# Tuning a minibinder against Corynebacterium HypA

The target, hydrogenase maturation factor HypA from Corynebacterium: MHELSLLNGVVSKVDEVAQGRSVRAVGLIVGKRSGVLVDALEASWPIAQAGTVCDGASLDIEEVEATVWCPTCDSEQEIDEYFALTCPVCGTPTADLRRGQEFSLAWIDVE

The starting design, a 75-residue minibinder: QRIRIGSNKFNLLINIILRFYNREKLIRYYKERGSSLAEELFEALKELYEENKDELSEEIHELYDDFVEFYESLQ

The binder's first strand paired with the target strand that ends around Val110. Its first helix lay across target Gly9, Val10, Lys13 and Phe103 and reached the loops around Ser34 and Leu85, while its second helix covered target Pro93 to Ala95. All structures and binding effects described here were computed, and none was measured.

A script chose the mutations and applied each pair to the current lead, the best design up to that point. Mutated residues always belong to the binder.

## E40Q and A44F

Both positions lay in the second helix, where Glu40 grazed target Ala95 and Ala44 made no lasting contact. The design was expected to be a much weaker binder than the start. It had no reliable modelled pose, so no contacts could explain the drop, and both mutations were discarded.

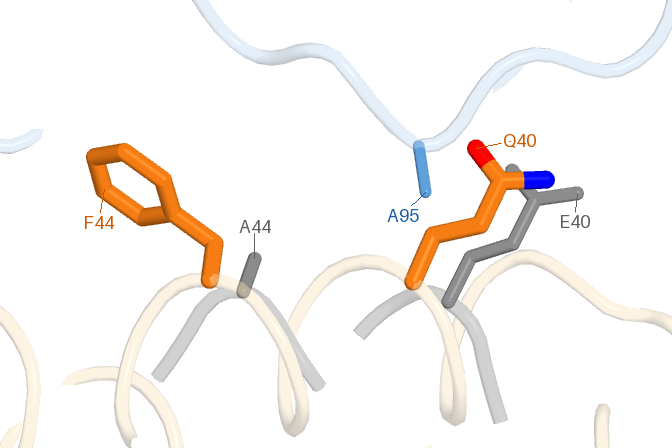
E40Q and A44F near target Ala95, overlaid on the earlier pose, with old side chains in gray, new ones in orange and target residues in blue. Each close-up shows one of several predicted models, with close polar atoms joined by dashes; a bond that most other predictions lack is treated as absent in the text.

## R23Y and A44F

Arg23, in the first helix, hydrogen-bonded to target Gln101, and its mutation was paired with the same replacement of the unengaged Ala44. Predicted affinity was higher, and this design became the current lead.

Tyr23 kept the hydrogen bond and also packed against Gln101, while Phe44 reached target Ala95 and Asp96. Binder Asn22 added hydrogen bonds with target Arg33 and Tyr82. The two rings probably buried more surface, although their contributions could not be separated.

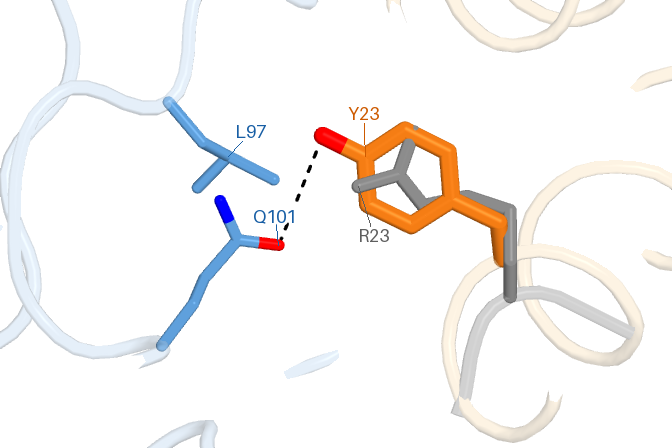
R23Y beside target Leu97 and Gln101.

## R19L and L41M

Arg19 in the first helix rested against target Gln101, and Leu41 in the second against target Leu85 and Ala95. This design was expected to be a weaker binder than the current lead and was set aside.

Both new side chains kept the same partners, and binder Lys25 reached target Tyr82. However, Tyr23 lost its hydrogen bond and Phe44 its packing, suggesting that the mutations had disturbed their neighbors.

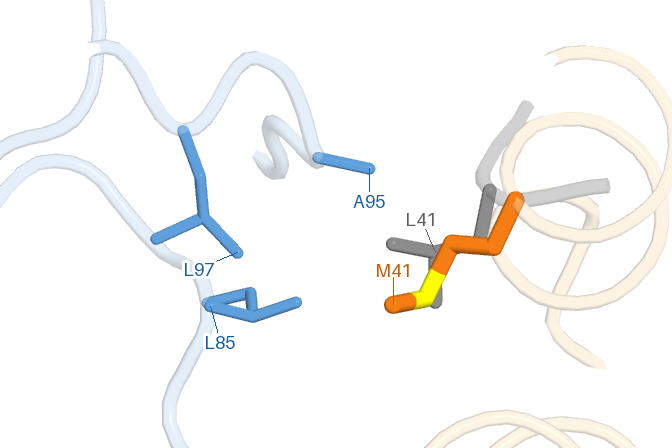
L41M among target Leu85, Ala95 and Leu97.

## Y29E and L37I

Tyr29 in the first helix packed against target Phe83, while Leu37 in the second covered target Pro93, Thr94 and Ala95. Predicted affinity was essentially unchanged, so the current lead stayed.

Ile37, similar to leucine in size and hydrophobicity, covered the same three residues. Glu29 made no stable contact, and binder Leu26 parted from target Tyr82 and Phe83. Those contacts appeared dispensable here, unless the isoleucine offset their loss.

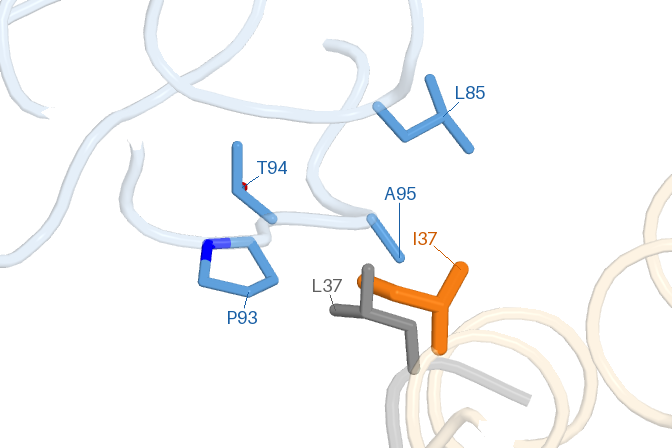
L37I beside target Leu85, Pro93, Thr94 and Ala95.

## Q1F and L37F

Gln1 began the binder's strand, bonding through its backbone to target Asp109 and Val110, and Leu37 lay on the target's Pro93 to Ala95 loop. With phenylalanine at both positions, predicted affinity was far lower, and neither mutation was kept.

Phe1 packed against target Arg21 and Val110 but lost the Asp109 bond, though binder Arg2 formed a salt bridge there. Phe37 retained the loop contacts, while binder Tyr23 no longer packed against target Gln101. Extra bulk may have shifted the fit, but the contacts singled out neither ring.

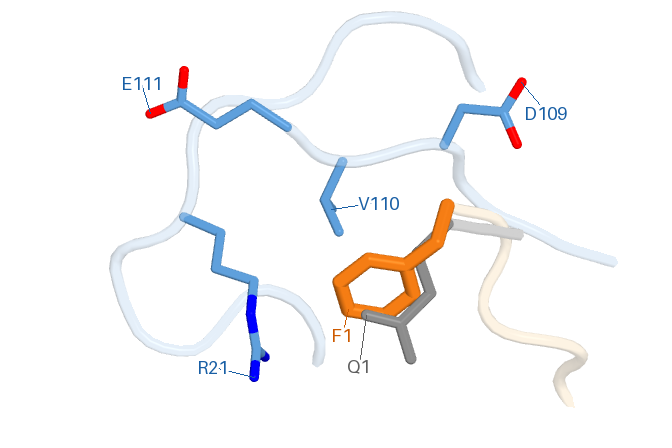
Q1F near target Arg21, Asp109, Val110 and Glu111.

## Q1E and L26I

Here the strand-pairing Gln1 was changed along with Leu26, a first-helix residue that packed against target Tyr82 and Phe83. The result was expected to be a much weaker binder and was not carried forward.

Glu1 kept its backbone bonds and gained a salt bridge to target Arg21, and Ile26 still touched both rings. Only the bond from binder Asn22 to target Tyr82 disappeared, so the contacts did little to explain the size of the drop.

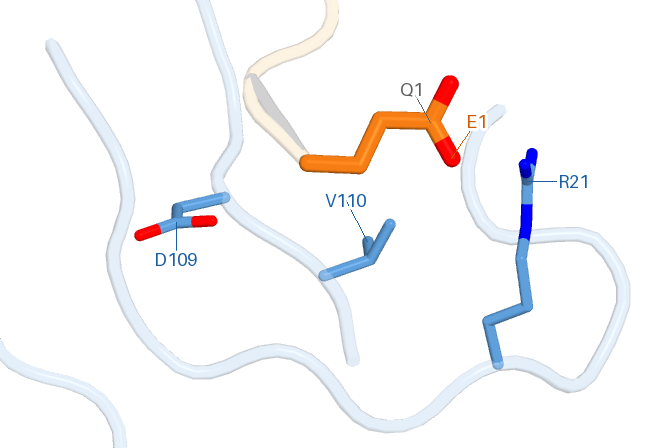
Q1E with target Arg21, Asp109 and Val110.

## Y29P and L37I

This design revisited Tyr29, on target Phe83, and Leu37, on target Pro93 to Ala95. Its predicted affinity was lower than that of the current lead, which remained in place.

Ile37 again held the loop, while Pro29 made no stable contact. Because the design differed from the tolerated Y29E and L37I pair only at position 29, proline was the likely cause. It lacks a backbone amide hydrogen and tends to distort helices.

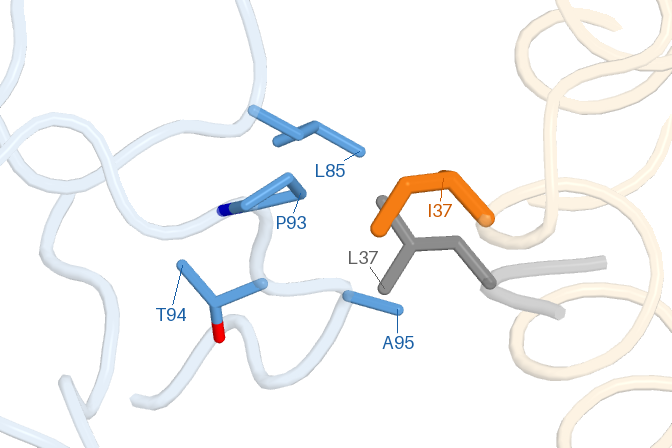
L37I against target Leu85 and Pro93 to Ala95.

## F10M and L26V

Both mutations fell in the first helix, where Phe10 lay against target Gly9, Val10 and Lys13, and Leu26 against target Tyr82 and Phe83. Predicted affinity was much lower, and the pair was dropped.

No dependable pose emerged, leaving any explanation tentative. Methionine lacks the flat face that a ring can lay over glycine, and valine is shorter than leucine and less suited to a helix.

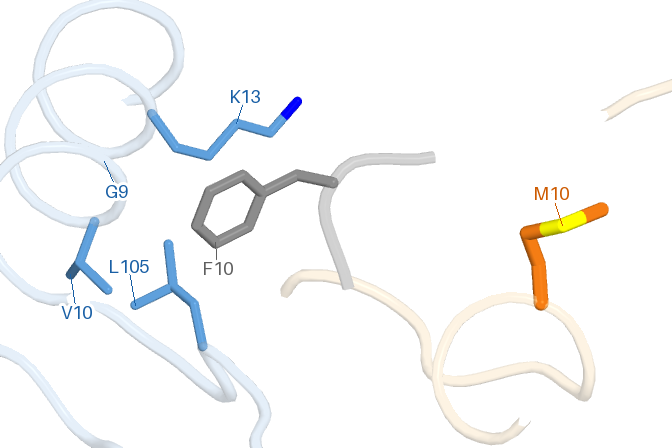
F10M overlaid on the earlier pose, near target Gly9, Val10, Lys13 and Leu105.

## R4L and L37Y

Arg4, on the strand, only brushed target Ala106 and Trp107, whereas Leu37 sat against target Pro93, Thr94 and Ala95. The design was expected to be a far weaker binder, so the current lead stood.

Leu4 remained peripheral, but Tyr37 kept only Ala95, and binder Gln1 lost its bond to target Asp109. Together with the L37F design, this suggested that the loop accommodates aliphatic side chains better than rings, though neither ring was tested alone.

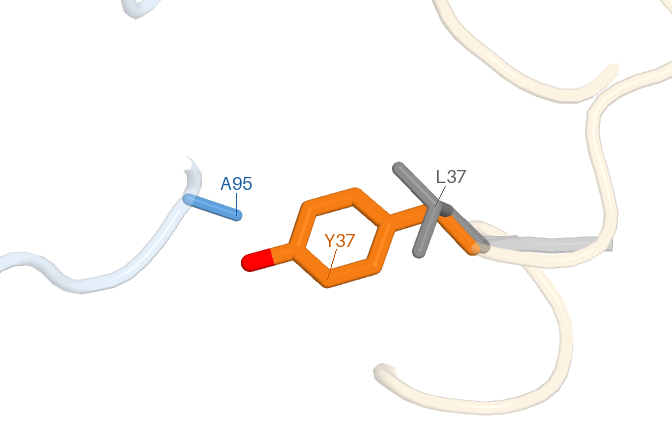
L37Y near target Ala95, with the earlier binder overlaid on the new pose.

## Q1A and R2Q

At the start of the strand, Gln1 bonded to target Asp109 and Val110, and Arg2 packed against target Trp107. Predicted affinity stayed about the same, and the mutations were not adopted.

Ala1 made the same bonds, which required only its backbone, and Gln2 still lay against Trp107. Neither the glutamine side chain at position 1 nor the charge at position 2 seemed necessary.

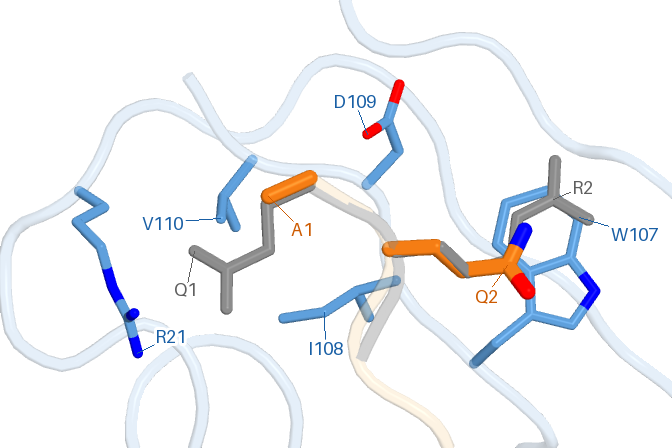
Q1A and R2Q beside target Arg21 and Trp107 to Val110.

## Y23K and L26E

Tyr23 bonded to and packed against target Gln101, and Leu26, one helical turn away, touched target Tyr82 and Phe83. This pair was expected to make a much weaker binder and was discarded.

Neither new residue held a stable contact. Binder Glu59 and Ile60 instead met target Asn8 and Gly9, suggesting that the binder had shifted. Glutamate is a poor partner for an aromatic patch, though the lysine may also have contributed.

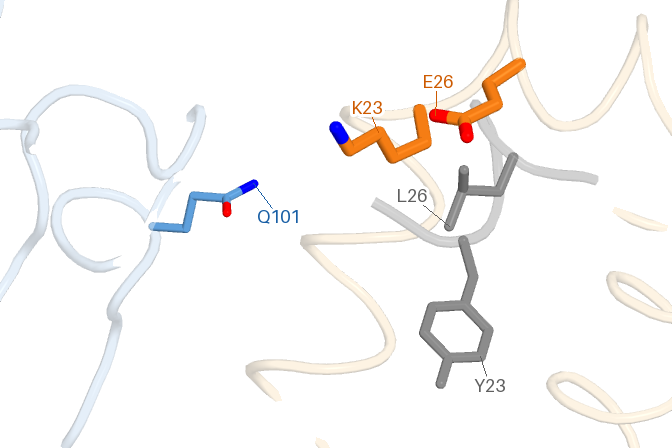
L26E and Y23K near target Gln101, with the earlier binder overlaid on the new pose.

## F10L and N15D

Phe10 covered target Gly9, Val10 and Lys13, while Asn15, in the same helix, hydrogen-bonded to the backbone of target Phe103. Predicted affinity was far lower, leaving the current lead unchanged.

The smaller Leu10 no longer reached Val10, and Asp15 merely skimmed target Gln101 to Phe103. Unlike asparagine, charged aspartate cannot donate a hydrogen bond to a backbone carbonyl. Either loss could have mattered.

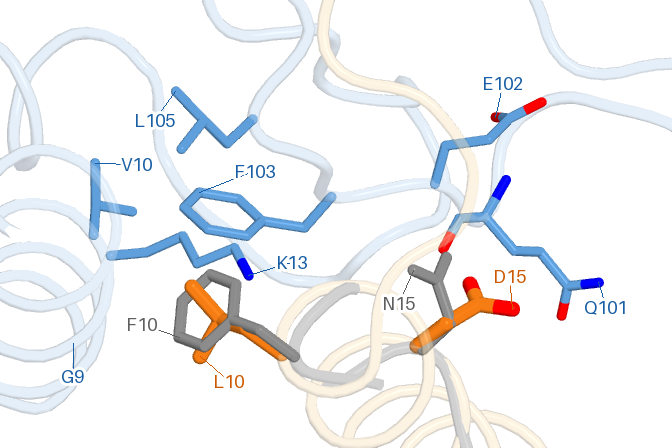
F10L and N15D with target Gly9, Val10, Lys13, Gln101 to Phe103 and Leu105.

## N8S and Y21E

Asn8, in the loop after the strand, lightly touched target Lys13, and Tyr21 in the first helix packed against target Met1. The design was expected to be a stronger binder and became the current lead, carrying both mutations forward.

Ser8 made no stable contact, while Glu21 hydrogen-bonded to target His2. Binder Ile3 gained target Val17, although a few contacts disappeared, including Ile14 with target Leu6 and Asn22 with target Tyr82. A carboxylate plausibly suited the histidine and the nearby amino terminus, but the serine could also have helped by altering the loop.

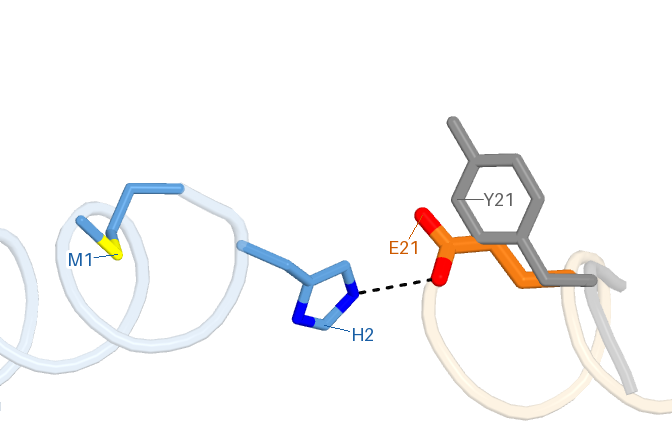
Y21E beside target Met1 and His2.

## N11F and L26E

In the first helix, Asn11 packed against target Ser104 and bonded to the backbone of target Leu105, while Leu26 now rested on target Phe83. Predicted affinity was much lower than for the current lead, and the pair was set aside.

The pose was too uncertain to interpret. Phenylalanine could not have supplied asparagine's hydrogen bond, but L26E had already appeared in another design with much lower predicted affinity, so responsibility remained unclear.

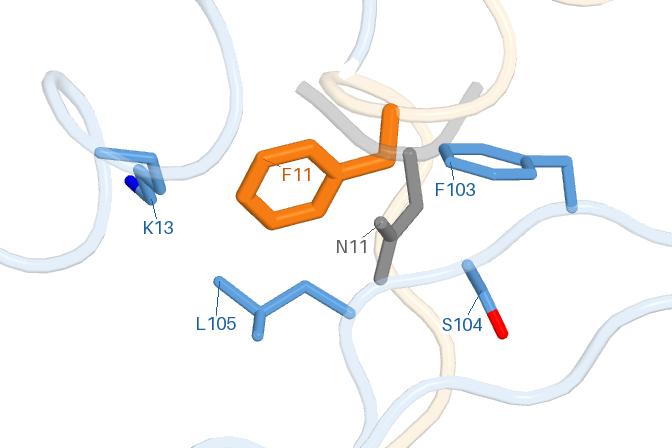
N11F overlaid on the earlier pose, near target Lys13 and Phe103 to Leu105.

## R19Y and E40V

Arg19 lay against target Gln101, and Glu40 sat just within reach of target Ala95. The design was expected to be a far weaker binder, and neither mutation was retained.

Tyr19 and Val40 made much the same contacts as before. However, binder Leu37 lost target Thr94 and Ala95, and Phe44 also lost Ala95. Valine's low helix propensity may have unsettled the second helix, or the tyrosine may have displaced the binder.

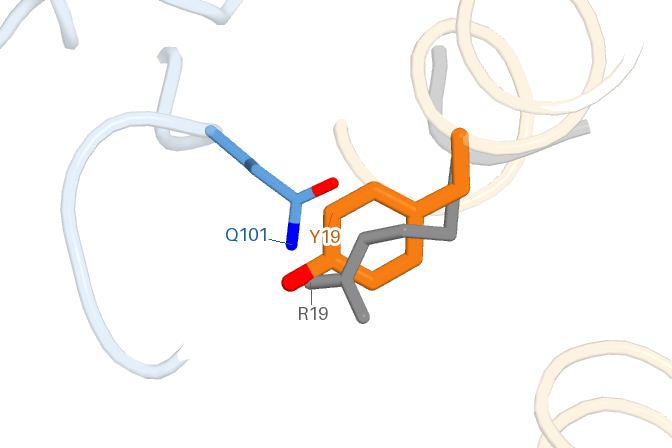
R19Y beside target Gln101.

## E40Q and L48Y

In the second helix, Glu40 grazed target Ala95, and Leu48 had no lasting target partner. Predicted affinity was comparable to that of the current lead, which was kept.

Gln40 formed a hydrogen bond to the backbone of Ala95, while Tyr48 remained unengaged. The added bond brought no evident net benefit. Gln40 also coexisted here with Phe44, so the earlier drop with that pair apparently depended on the surrounding sequence.

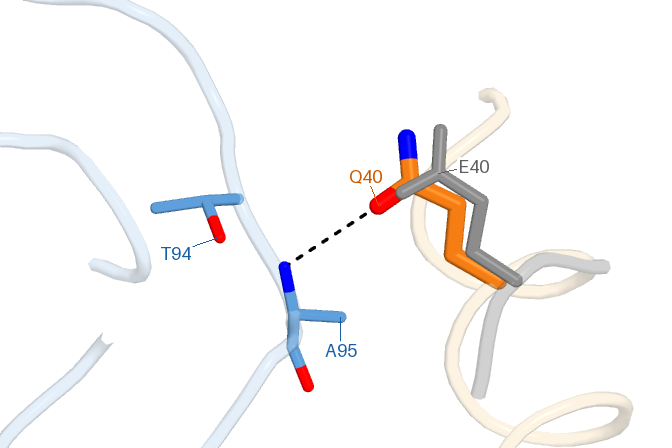
E40Q near target Thr94 and Ala95.

## R19E and N22W

Arg19 packed against target Gln101, and Asn22, a turn farther along, bonded to the backbone of target Arg33 and Ser34. Predicted affinity was far lower, and both mutations were dropped.

No trustworthy pose was obtained. Tryptophan was probably too bulky to reproduce the small amide's bonds, although the charge reversal at position 19 could also have been responsible.

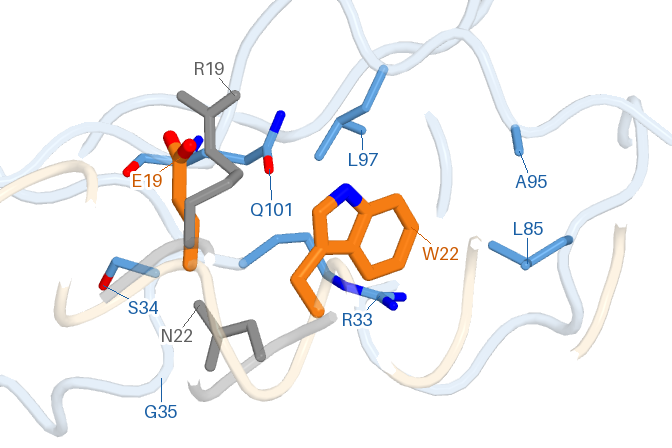
N22W and R19E near target Arg33 to Gly35, Leu85, Ala95, Leu97 and Gln101.

## Y23L and E55L

Tyr23 hydrogen-bonded to target Gln101, while Glu55 in the second helix made no stable target contact. This design was expected to be a much weaker binder and was not kept.

Leu23, with no polar group, lost Gln101, and Leu55 packed against target Ser12. Binder Asn22 lost its bond to target Ser34, and Leu26 and Tyr30 both lost target Phe83. Removing a polar anchor while adding a hydrophobic patch elsewhere may have favored a different seating.

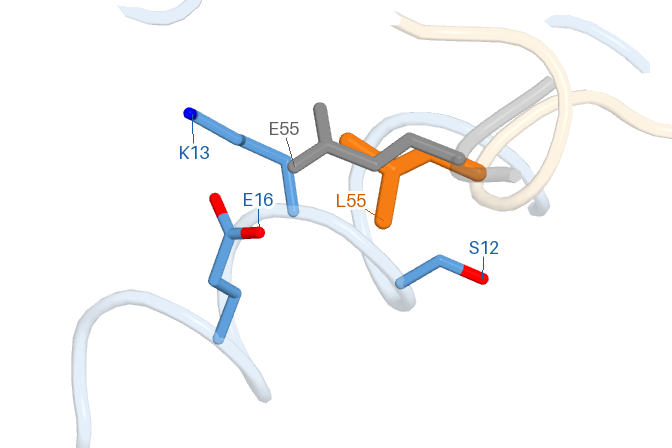
E55L near target Ser12, Lys13 and Glu16, with the earlier binder overlaid on the new pose.

## The resulting design

The best design carried N8S, Y21E, R23Y and A44F: QRIRIGSSKFNLLINIILRFENYEKLIRYYKERGSSLAEELFEFLKELYEENKDELSEEIHELYDDFVEFYESLQ

Its predicted affinity was far higher than that of the start, and its interface was modelled with confidence.

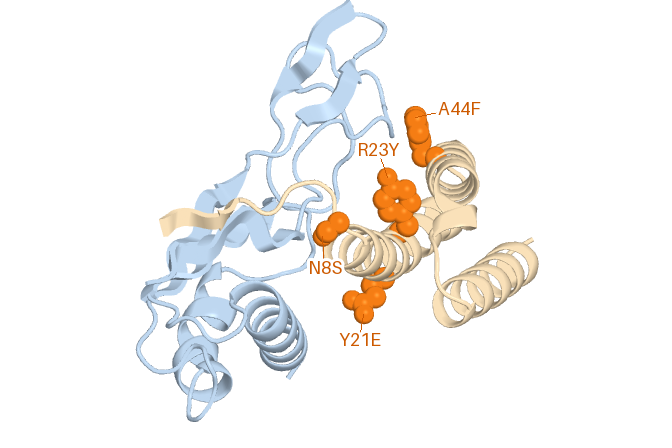
The whole final complex, with the target in pale blue, the binder in pale orange and side chains that differ from the start as orange spheres.

## What HypA wants from a binder

The predictions favored a paired strand backed by two closely fitted helices. Binder positions 1, 3 and 5 supplied backbone bonds, with Ile3 and Ile5 adding hydrophobic packing. Along the first helix, the preferred design kept an aromatic Phe10 over target Gly9 and Val10, aliphatic Ile14 and Leu18 on target Phe103, and Leu26 on target Phe83. Asn11, Asn15, Asn22 and Tyr30 bonded to the target's backbone.

The predicted gains came with Tyr23 at target Gln101, Phe44 over target Ala95 and Asp96, and Glu21 at target His2 alongside Ser8 in the binder's loop. Leucine or isoleucine suited position 37, next to Leu41 on target Leu85 and Ala95.

The predictions argued against proline in the first helix, rings at position 37, and replacing Phe10, Arg19, Tyr23, Leu26 or the three backbone-binding asparagines. Since mutations came in pairs, most of these warnings remained inferences. An added salt bridge or hydrogen bond did not by itself ensure higher predicted affinity.